The surface covered by this nanobody (VHH) combines one face of a helix with a nearby strand and its flanking loops. It belongs to a Cellulophaga sequence annotated as translation initiation factor IF-2, possibly a single domain of that protein. All structures and binding effects described here are computed, and none has been measured.

Target sequence: MKNIYYSAIFLLCASYTQAQEGSININQDGNIQKLLDIYKSTEEDSDDFQIQIYNGSLSGANSKKSNLDADFPDWKTKIDHVDTDYRVRIKDIKTALEAERKYLEVRKKYPAAIIITPK

Starting binder sequence: EVQLLESGGGEVQPGGSLRLSCAASGFTSSDTYMSWYRQAPGKQREWVSIILSSGTTDYAESVKGRFTISRDNAKNTLYLQMSSLRAEDTAVYYCARRPIILGSNSGSSTPQYWGQGTLVTVKP

Predicted starting complex, target first:
């Protein structure tokens, strides 16, 4: 854990400067992938909550998004492509309360639904 | 490691009451969504109740007004208070949880964790 944490900080700083481990305290014993994920989410939709209802193939994601849009036409949804997976996500959720309300509603038809919290 | 251990099942007469407990370890129950499910003989497992991080609860229509979900954060324990029990409530009851994930690109697959179940029998 400490070695991964040190390596992750060192790699991040090697892109711009040579930083050392002692200046960063990451509570989760972070690794390089967690730091990269945090960096990416800050750049994308870091302030929003999201609800993911599907992760899998492109054809599965397309089918699920079509059904989700028909069920909740006023909600904003998107297919995100991450690595080899396609994820169907409800977007533009600004508060934890809104996230919980939508989660309770959507999980009745999409029991695999999970909440993605911002940093 | 995540562990969920149900208890409190048993035999009861129609109209009776039971309280199920689910002791959780390996995570903080207030930081996650926890649920009760049940599986009657020969049937698919069905959702019964959920409690969210905020304390907000919801119930399946078949149990509304009769069952109450709650938790004790100090004991890291989830409860299901069942009253006005009916023969159709006979089932193995399971405690379940799903972790909350951080960030857009992490946690692509988060399994639902299950307990071993506790049997509730409502004798006719």
């Amino acid at each position: 854990m400490k070695n991964i944490y040190y390596s992750a900080i060192f790699l991040l700083c090697a892109s711009y400067t040579q930083a050392q481990e002692g200046s960063i305290n990451i509570n989760q014993d972070g690794n390089i992938q967690k730091l990269l994920d945090i960096y990416k989410s800050t750049e994308e939709d870091s302030d929003d909550f999201q609800i993911q209802i599907y992760n899998g193939s492109l054809s599965g994601a397309n089918s699920k998004k079509s059904n989700l849009d028909a069920d909740f036409p006023d909600w904003k949804t998107k297919i995100d492509h991450v690595d080899t997976d396609y994820r169907v996500r409800i977007k533009d959720i600004k508060t934890a309360l809104e996230a919980e309300r939508k989660y309770l509603e959507v999980r009745k038809k999409y029991p695999a639904a999970i909440i993605i919290t911002p940093k | 490691e995540v562990q969920l251990l149900e208890s409190g099942g048993g035999e009861v007469q129609p109209g009776g009451s039971l309280r199920l407990s689910c002791a959780a370890s390996g995570f903080t129950s207030s930081d996650t969504y926890m649920s009760w499910y049940r599986q009657a003989p020969g049937k698919q497992r069905e959702w019964v109740s959920i409690i969210l991080s905020s304390g907000t609860t919801d119930y399946a229509e078949s149990v509304k007004g009769r069952f109450t979900i709650s938790r004790d954060n100090a004991k890291n324990t989830l409860y299901l208070q069942m009253s006005s029990l009916r023969a159709e409530d006979t089932a193995v009851y399971y405690c379940a949880r799903r972790p909350i994930i951080l960030g857009s690109n992490s946690g692509s697959s988060t399994p639902q964790y299950w307990g071993q179940g506790t049997l509730v029998t409502v004798k006719p």

Residues are numbered sequentially along each chain, without an antibody numbering scheme. In the starting model, CDR2 lies against target helix residues Glu100, Tyr103, Leu104 and Arg107, while CDR3 runs along target Ala112 to Thr117. Each candidate is made from the best design so far and compared with it. All swaps are in the binder, and they are carried forward only where stated.

Adding Leu52 to Lys, Thr56 to Met, Ser106 to His and Ser108 to Thr should make binding weaker. Originally, Leu52 in CDR2 rests against target Glu100, Tyr103 and Leu104, and the backbone of Ser108 in CDR3 hydrogen-bonds to target Asn55. The other two residues only graze the target. The candidate cannot be placed reliably, and no single swap can be blamed.

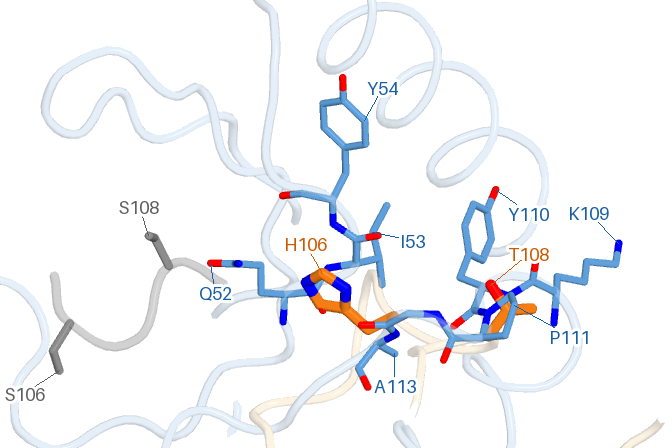
Ser106 to His and Ser108 to Thr are overlaid on the earlier pose near target Gln52, Tyr54 and Pro111, with old side chains gray, new ones orange and target residues blue. In every panel, a dashed line is a polar contact in that particular model; the text goes by what most predictions agree on, which may be fewer bonds.

The Ser104 to Met variant is predicted to lose affinity. This CDR3 serine hydrogen-bonds to target Gln50 and, through its backbone, to target Arg89. With methionine, no dependable binding geometry emerges, perhaps because a long nonpolar side chain cannot stand in for a small hydroxyl in polar surroundings.

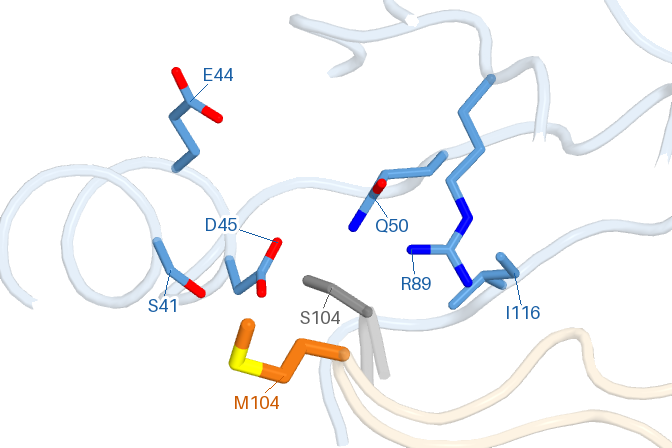
Ser104 to Met is shown with target Glu44, Gln50 and Arg89.

Introduce Leu52 to Tyr and the predicted result is a decline in binding. Leucine fits among target Glu100, Tyr103 and Leu104, whereas the tyrosine candidate has no well-defined position on the target. A rigid ring may be too bulky for this part of the helix.

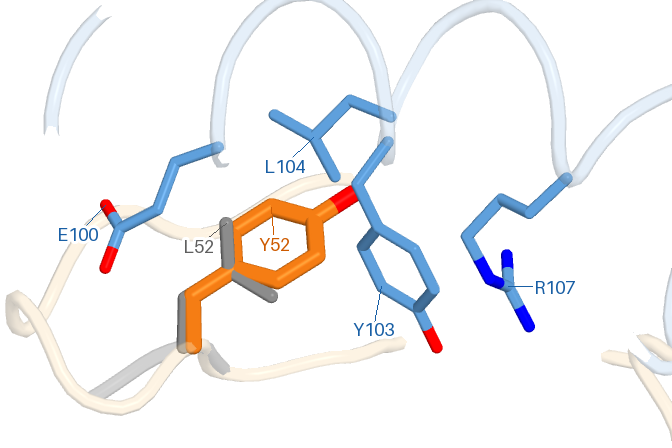
Leu52 to Tyr is overlaid on the earlier pose beside target Glu100, Tyr103, Leu104 and Arg107.

The computed consequence of Ser104 to Tyr with Ser108 to Leu is weakened binding. The two serines link CDR3 to target Gln50, Arg89 and Asn55, and the complex becomes too uncertain for new contacts to be assigned. The loop may need small residues here, although this pairing does not separate the two effects.

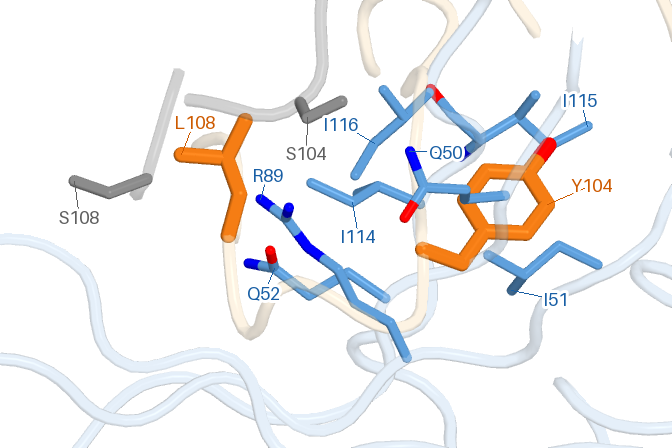
Ser104 to Tyr and Ser108 to Leu are overlaid on the earlier pose near target Gln50, Gln52, Arg89 and Ile114.

The model estimates that Ile101 to Phe leaves binding about the same. In CDR3, isoleucine contacts target Ile114 and Ile116. Phenylalanine keeps the first contact and the backbone hydrogen bonds to target Thr117. Elsewhere, binder Arg98 gains a hydrogen bond to the backbone of target Ala113, and binder Ile50 leaves target Arg107. The preserved backbone pairing may explain the tolerance. The swap is not retained.

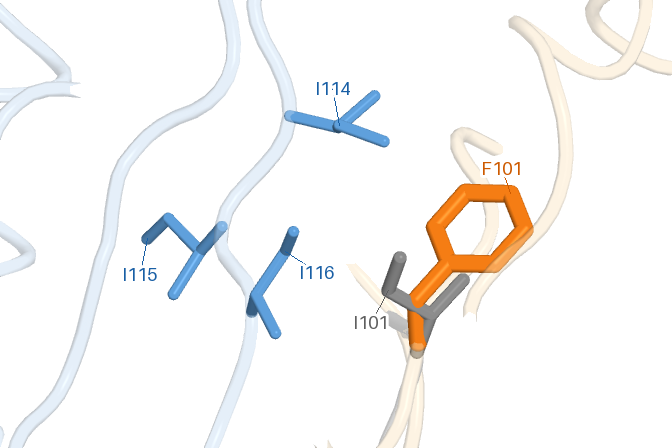
Ile101 to Phe is shown against target Ile114, Ile115 and Ile116.

Given Leu52 to Asn, the model expects essentially unaltered binding. The binder, however, sits differently. In place of leucine's contacts on the helix, asparagine hydrogen-bonds to the backbone of target Arg107 and lies against target Pro111. This suggests an alternative arrangement of similar merit, and does not show that asparagine can do leucine's job. Leu52 stays.

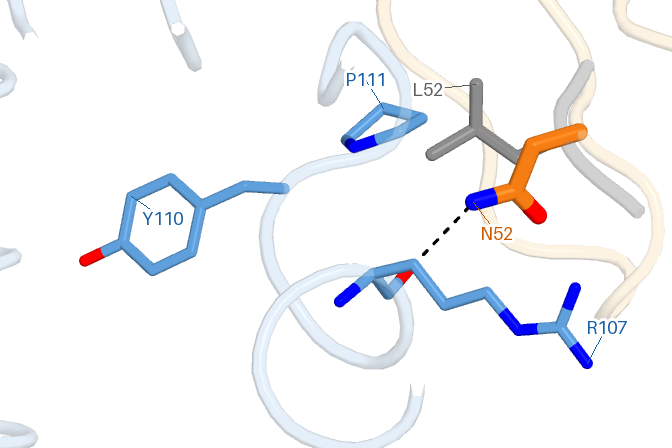
Leu52 to Asn is shown near target Arg107, Tyr110 and Pro111, with the old binder overlaid on the new pose.

Adding Tyr33 to Phe, Ser53 to Glu, Ser106 to Asn and Thr110 to Met is expected to weaken binding. Tyr33 in CDR1 bridges target Tyr103 and Ile115, while the other three make only marginal contact. No trustworthy pose results. Glutamate at binder position 53 could be repelled by nearby target Glu100, but that swap is not tested alone.

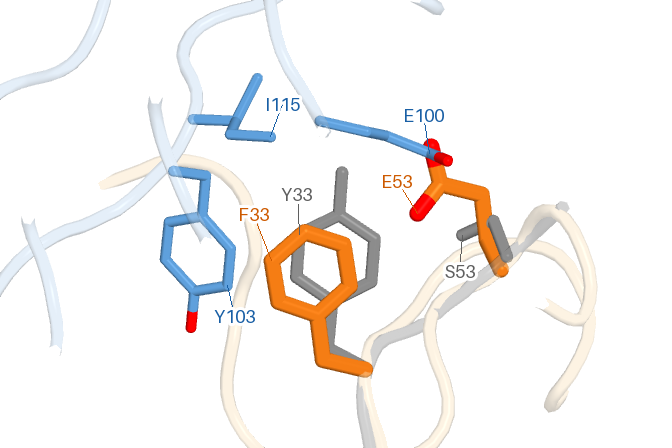
Tyr33 to Phe and Ser53 to Glu are overlaid on the earlier pose beside target Glu100, Tyr103 and Ile115.

The Leu52 to Phe variant loses predicted affinity. Leucine's fit against the helix gives way to an uncertain placement of the binder. Since phenylalanine and tyrosine both fare worse, the tyrosine hydroxyl is unlikely to be the whole problem, and hydrophobicity alone seems insufficient.

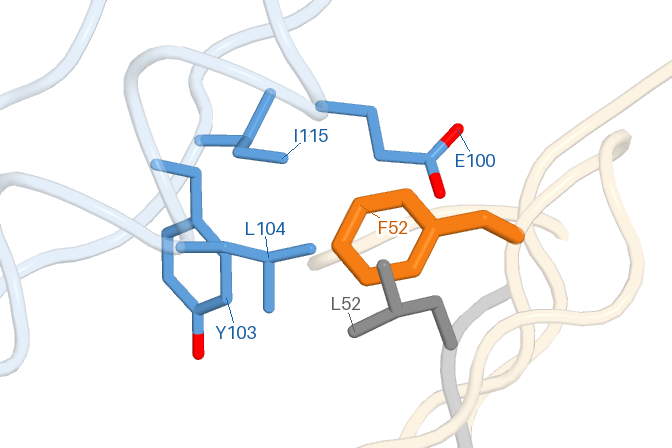
Leu52 to Phe is shown with target Glu100, Tyr103, Leu104 and Ile115.

Introduce Ser108 to Tyr and modelled binding declines. The serine reaches target Asn55 through its backbone, and the tyrosine candidate settles into no reliable complex. Tyrosine could in principle form the same bond, so the cost may come from crowding or an altered CDR3 shape.

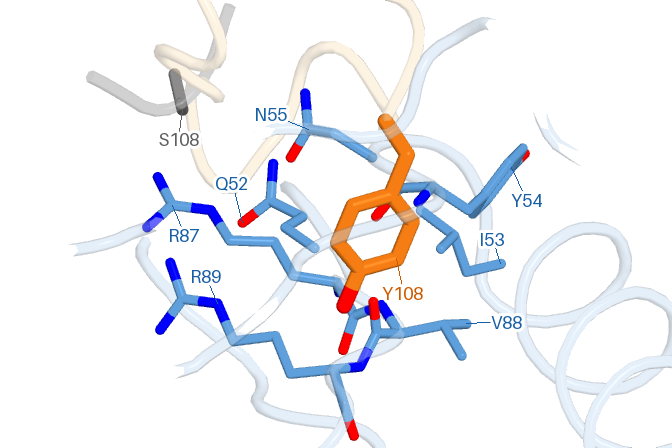
Ser108 to Tyr is overlaid on the earlier pose near target Gln52, Asn55, Arg87 and Arg89.

The predicted consequence of Leu52 to His is weakened binding. The model offers no convincing replacement for leucine's contacts with target Glu100, Tyr103 and Leu104. Three different rings have now fared worse here, suggesting that flat, rigid side chains suit this site poorly.

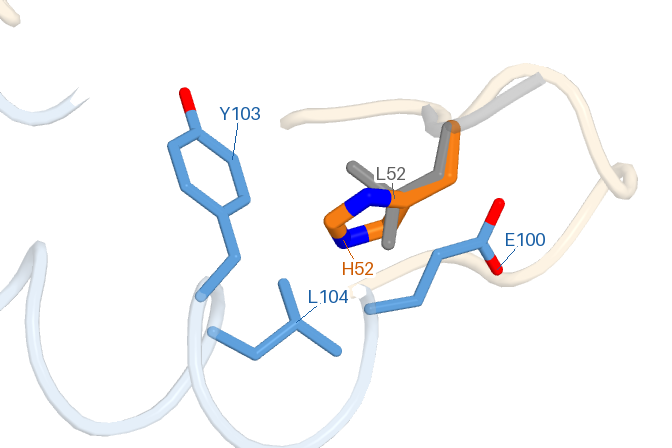
Leu52 to His is overlaid on the earlier pose beside target Glu100, Tyr103 and Leu104.

The model estimates that Thr56 to Leu greatly boosts binding. Threonine in CDR2 only brushes target Glu100 and Leu104, whereas leucine lies against target Leu97, Glu100, Arg101 and Leu104. Its longer nonpolar side chain probably buries a patch formed by the two leucines and the hydrocarbon stems of the charged residues. The pose shifts, adding backbone hydrogen bonds from binder Ser53 to target Glu100 and from binder Asn105 to target Arg89, plus a salt bridge between binder Asp58 and target Arg107. Some contacts lapse, including that of binder Tyr33 with target Tyr103. This candidate becomes the best design so far.

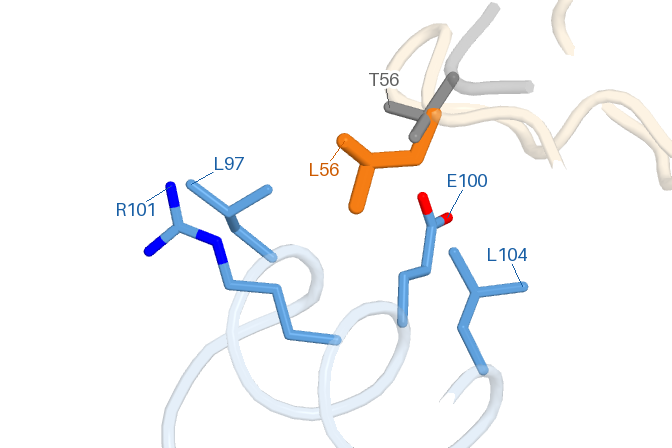
Thr56 to Leu is shown with target Leu97, Glu100, Arg101 and Leu104.

Given Asp31 to Ser, the model expects diminished binding. Neither residue at this CDR1 position makes lasting contact with the target. Nevertheless, binder Asp58, Ile101 and Asn105 lose their respective interactions with target Arg107, Ile116 and Arg89. The effect appears indirect, and local contacts do not explain it.

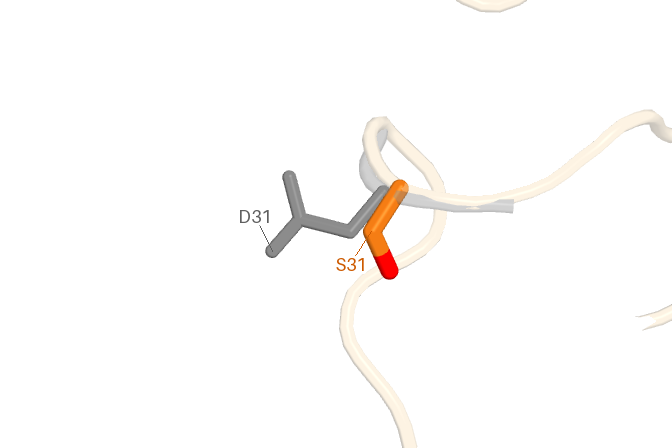
Asp31 to Ser is shown with no target residue near enough to draw.

Adding Tyr33 to Thr and Leu52 to Phe is predicted to make binding much weaker. In the best design so far, Tyr33 touches target Ile115 and Leu52 holds its place on the helix. With both replaced, the binder's position is unresolved. Phenylalanine was already unfavorable alone in the starting design, and the threonine's share is unknown.

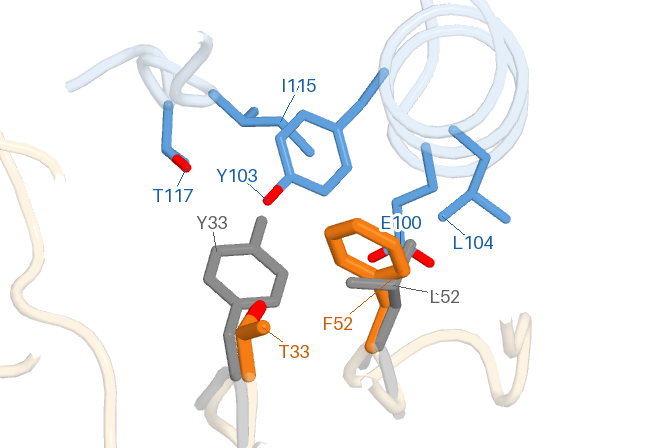
Leu52 to Phe and Tyr33 to Thr are overlaid on the earlier pose near target Glu100, Tyr103, Leu104 and Ile115.

The variant combining Ile100 to Ser and Ser109 to Lys is computed to lose affinity. In CDR3, Ile100 rests on target Thr117 and Ser109 on target Ala112. The new serine only skims target Ile115 and Thr117, and the lysine finds no stable partner. Polar links to target Arg107, Arg89 and Gln52 also disappear. Reduced packing at either position could loosen the loop.

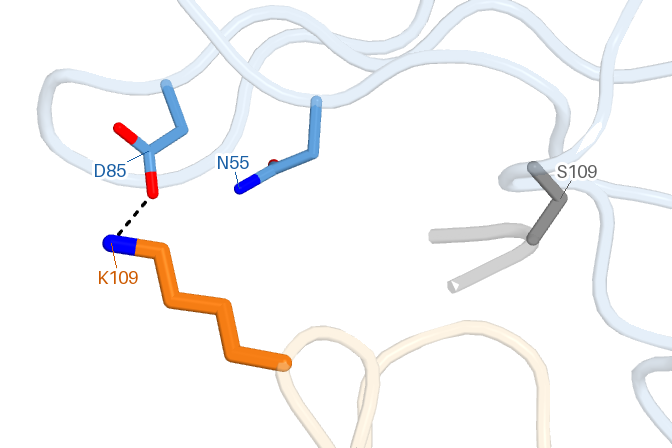
Ser109 to Lys is shown near target Asn55 and Asp85, with the old binder overlaid on the new pose.

Introduce Ser29 to Phe with Leu102 to Val and the prediction is an improvement in binding. Position 29 in CDR1 has no persistent target contact before or after. In CDR3, valine trades leucine's packing against target Thr117 for a light touch on Thr117 and Pro118. The pose shifts, and binder Tyr33 now hydrogen-bonds to target Glu100 and lies against both it and target Tyr103. Binder Ser53, Asp58 and Ile100 give up interactions with target Glu100, Arg107 and Thr117, respectively. The gain may come from reseating Tyr33, but it cannot be assigned to either swap. Both are carried forward.

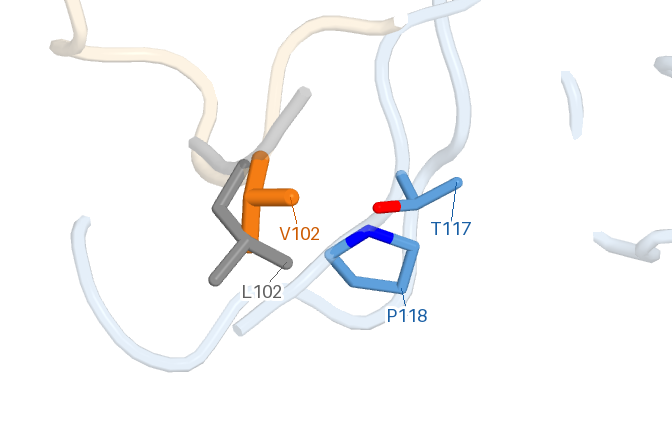
Leu102 to Val is shown beside target Thr117 and Pro118.

The modelled consequence of Val102 to Pro with Asn105 to Asp is greatly weakened binding. Proline, like valine, makes only glancing contact, and aspartate loses asparagine's faint touch on target Glu44. Binder Ile101 leaves target Ile116, although binder Ile100 regains target Thr117 and binder Arg98 no longer sits near the like-charged target Arg107. These changes hardly explain so large a drop. Proline might distort the backbone beside the strand pairing, or aspartate might be repelled by target Glu44.

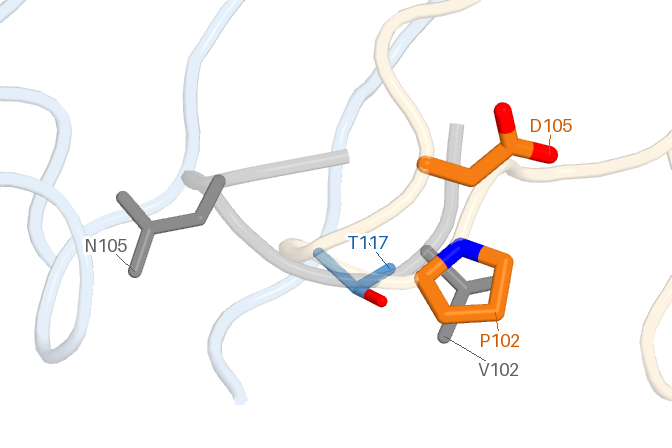
Asn105 to Asp and Val102 to Pro are shown with target Thr117, with the old binder overlaid on the new pose.

The model estimates that Thr32 to Ala, Arg98 to Glu, Ile101 to Tyr and Ser109 to Pro together boost binding. Position 32 has no consistent target contact in either form. Glu98 removes a positive charge from beside target Arg107, plausibly easing repulsion, although it scarcely reaches that residue. Tyr101 gives up target Ile116, keeps target Ile114 and the backbone pairing with Ile115 and Thr117, and adds a backbone hydrogen bond to Thr117. Pro109 settles on target Ala112, where serine only brushed target Ile114. As the pose shifts, the backbone of binder residues 103 to 105 rearranges its bonds to engage target Arg87 and Arg89, and binder Leu56 leaves target Leu97. All four swaps are carried forward, with their separate contributions unknown.

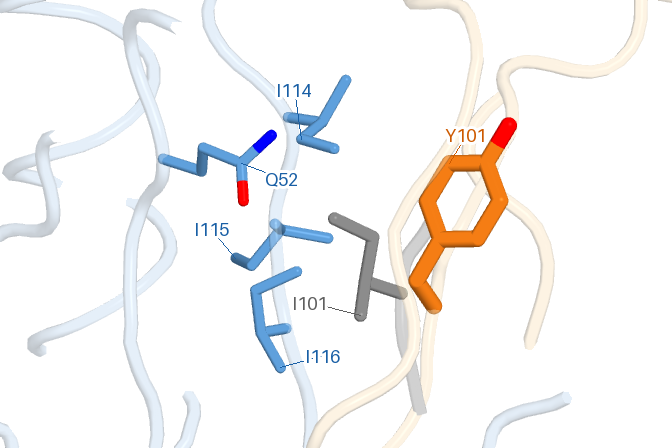
Ile101 to Tyr is shown with target Gln52, Ile114, Ile115 and Ile116.

Given Thr28 to Gly and Tyr101 to His, the model expects diminished binding. Position 28 has no steady partner on the target either way. Histidine touches both target Ile114 and Ile116 but loses the backbone pairing with target Ile115. Binder Tyr33, Ile100 and Gly103 lose contacts with target Tyr103, Ile115 and Arg89, respectively, though binder Ser104 picks up Arg89. Poorer strand pairing or a more flexible CDR1 could be responsible. Neither swap is kept.

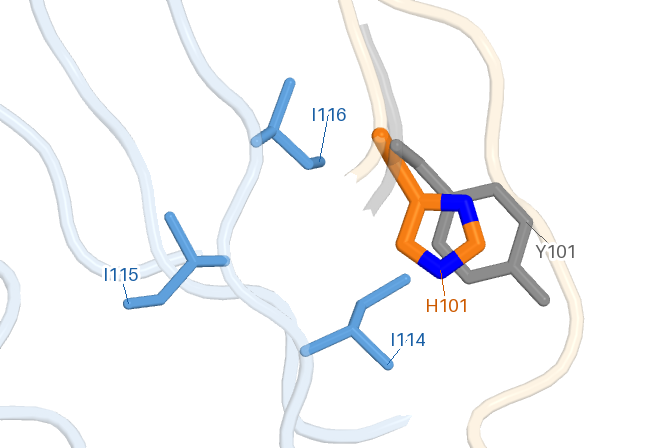
Tyr101 to His is shown against target Ile114, Ile115 and Ile116.

The best design overall carries Ser29 to Phe, Thr32 to Ala, Thr56 to Leu, Arg98 to Glu, Ile101 to Tyr, Leu102 to Val and Ser109 to Pro. Its predicted binding is far better than that of the start, and its interface is modelled with confidence.

Final binder sequence: EVQLLESGGGEVQPGGSLRLSCAASGFTFSDAYMSWYRQAPGKQREWVSIILSSGLTDYAESVKGRFTISRDNAKNTLYLQMSSLRAEDTAVYYCAREPIYVGSNSGSPTPQYWGQGTLVTVKP

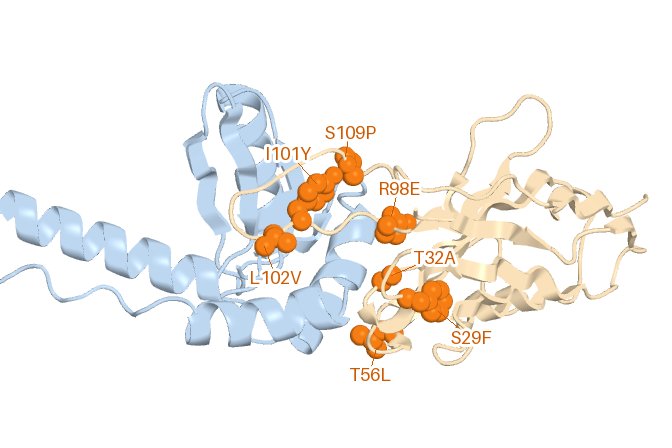
The whole final complex is shown with the target pale blue, the binder pale orange and the side chains that differ from the start as orange spheres.

The predictions favor a binder that covers the target helix with aliphatic side chains and pairs its CDR3 backbone with the target strand. On the helix, they favor leucine at binder positions 52 and 56, the latter being the only gain traced to a single swap. Around this nonpolar patch, binder Tyr33, Ser53 and Ser54 hydrogen-bond to target Glu100, and Tyr33 also spans target Tyr103 and Ile115.

Along the strand, binder residues 101 and 103 supply backbone bonds to the stretch from target Ile115 to Thr117. Position 101 accepts a large hydrophobic or aromatic side chain over target Ile114: isoleucine and phenylalanine are comparable, and tyrosine appears in the best design. Small or polar residues at binder positions 103 to 106 meet target Gln52, Arg87 and Arg89. Phe29, Ala32, Glu98, Tyr101, Val102 and Pro109 in the binder are supported only as parts of combinations.

The predictions argue against rings at binder position 52, bulky replacements for Ser104 or Ser108, and serine in place of Asp31. With less certainty about the individual swaps, they also disfavor Ser100 with Lys109, Pro102 with Asp105, and Gly28 with His101, each of which costs some of the contact between CDR3 and the target.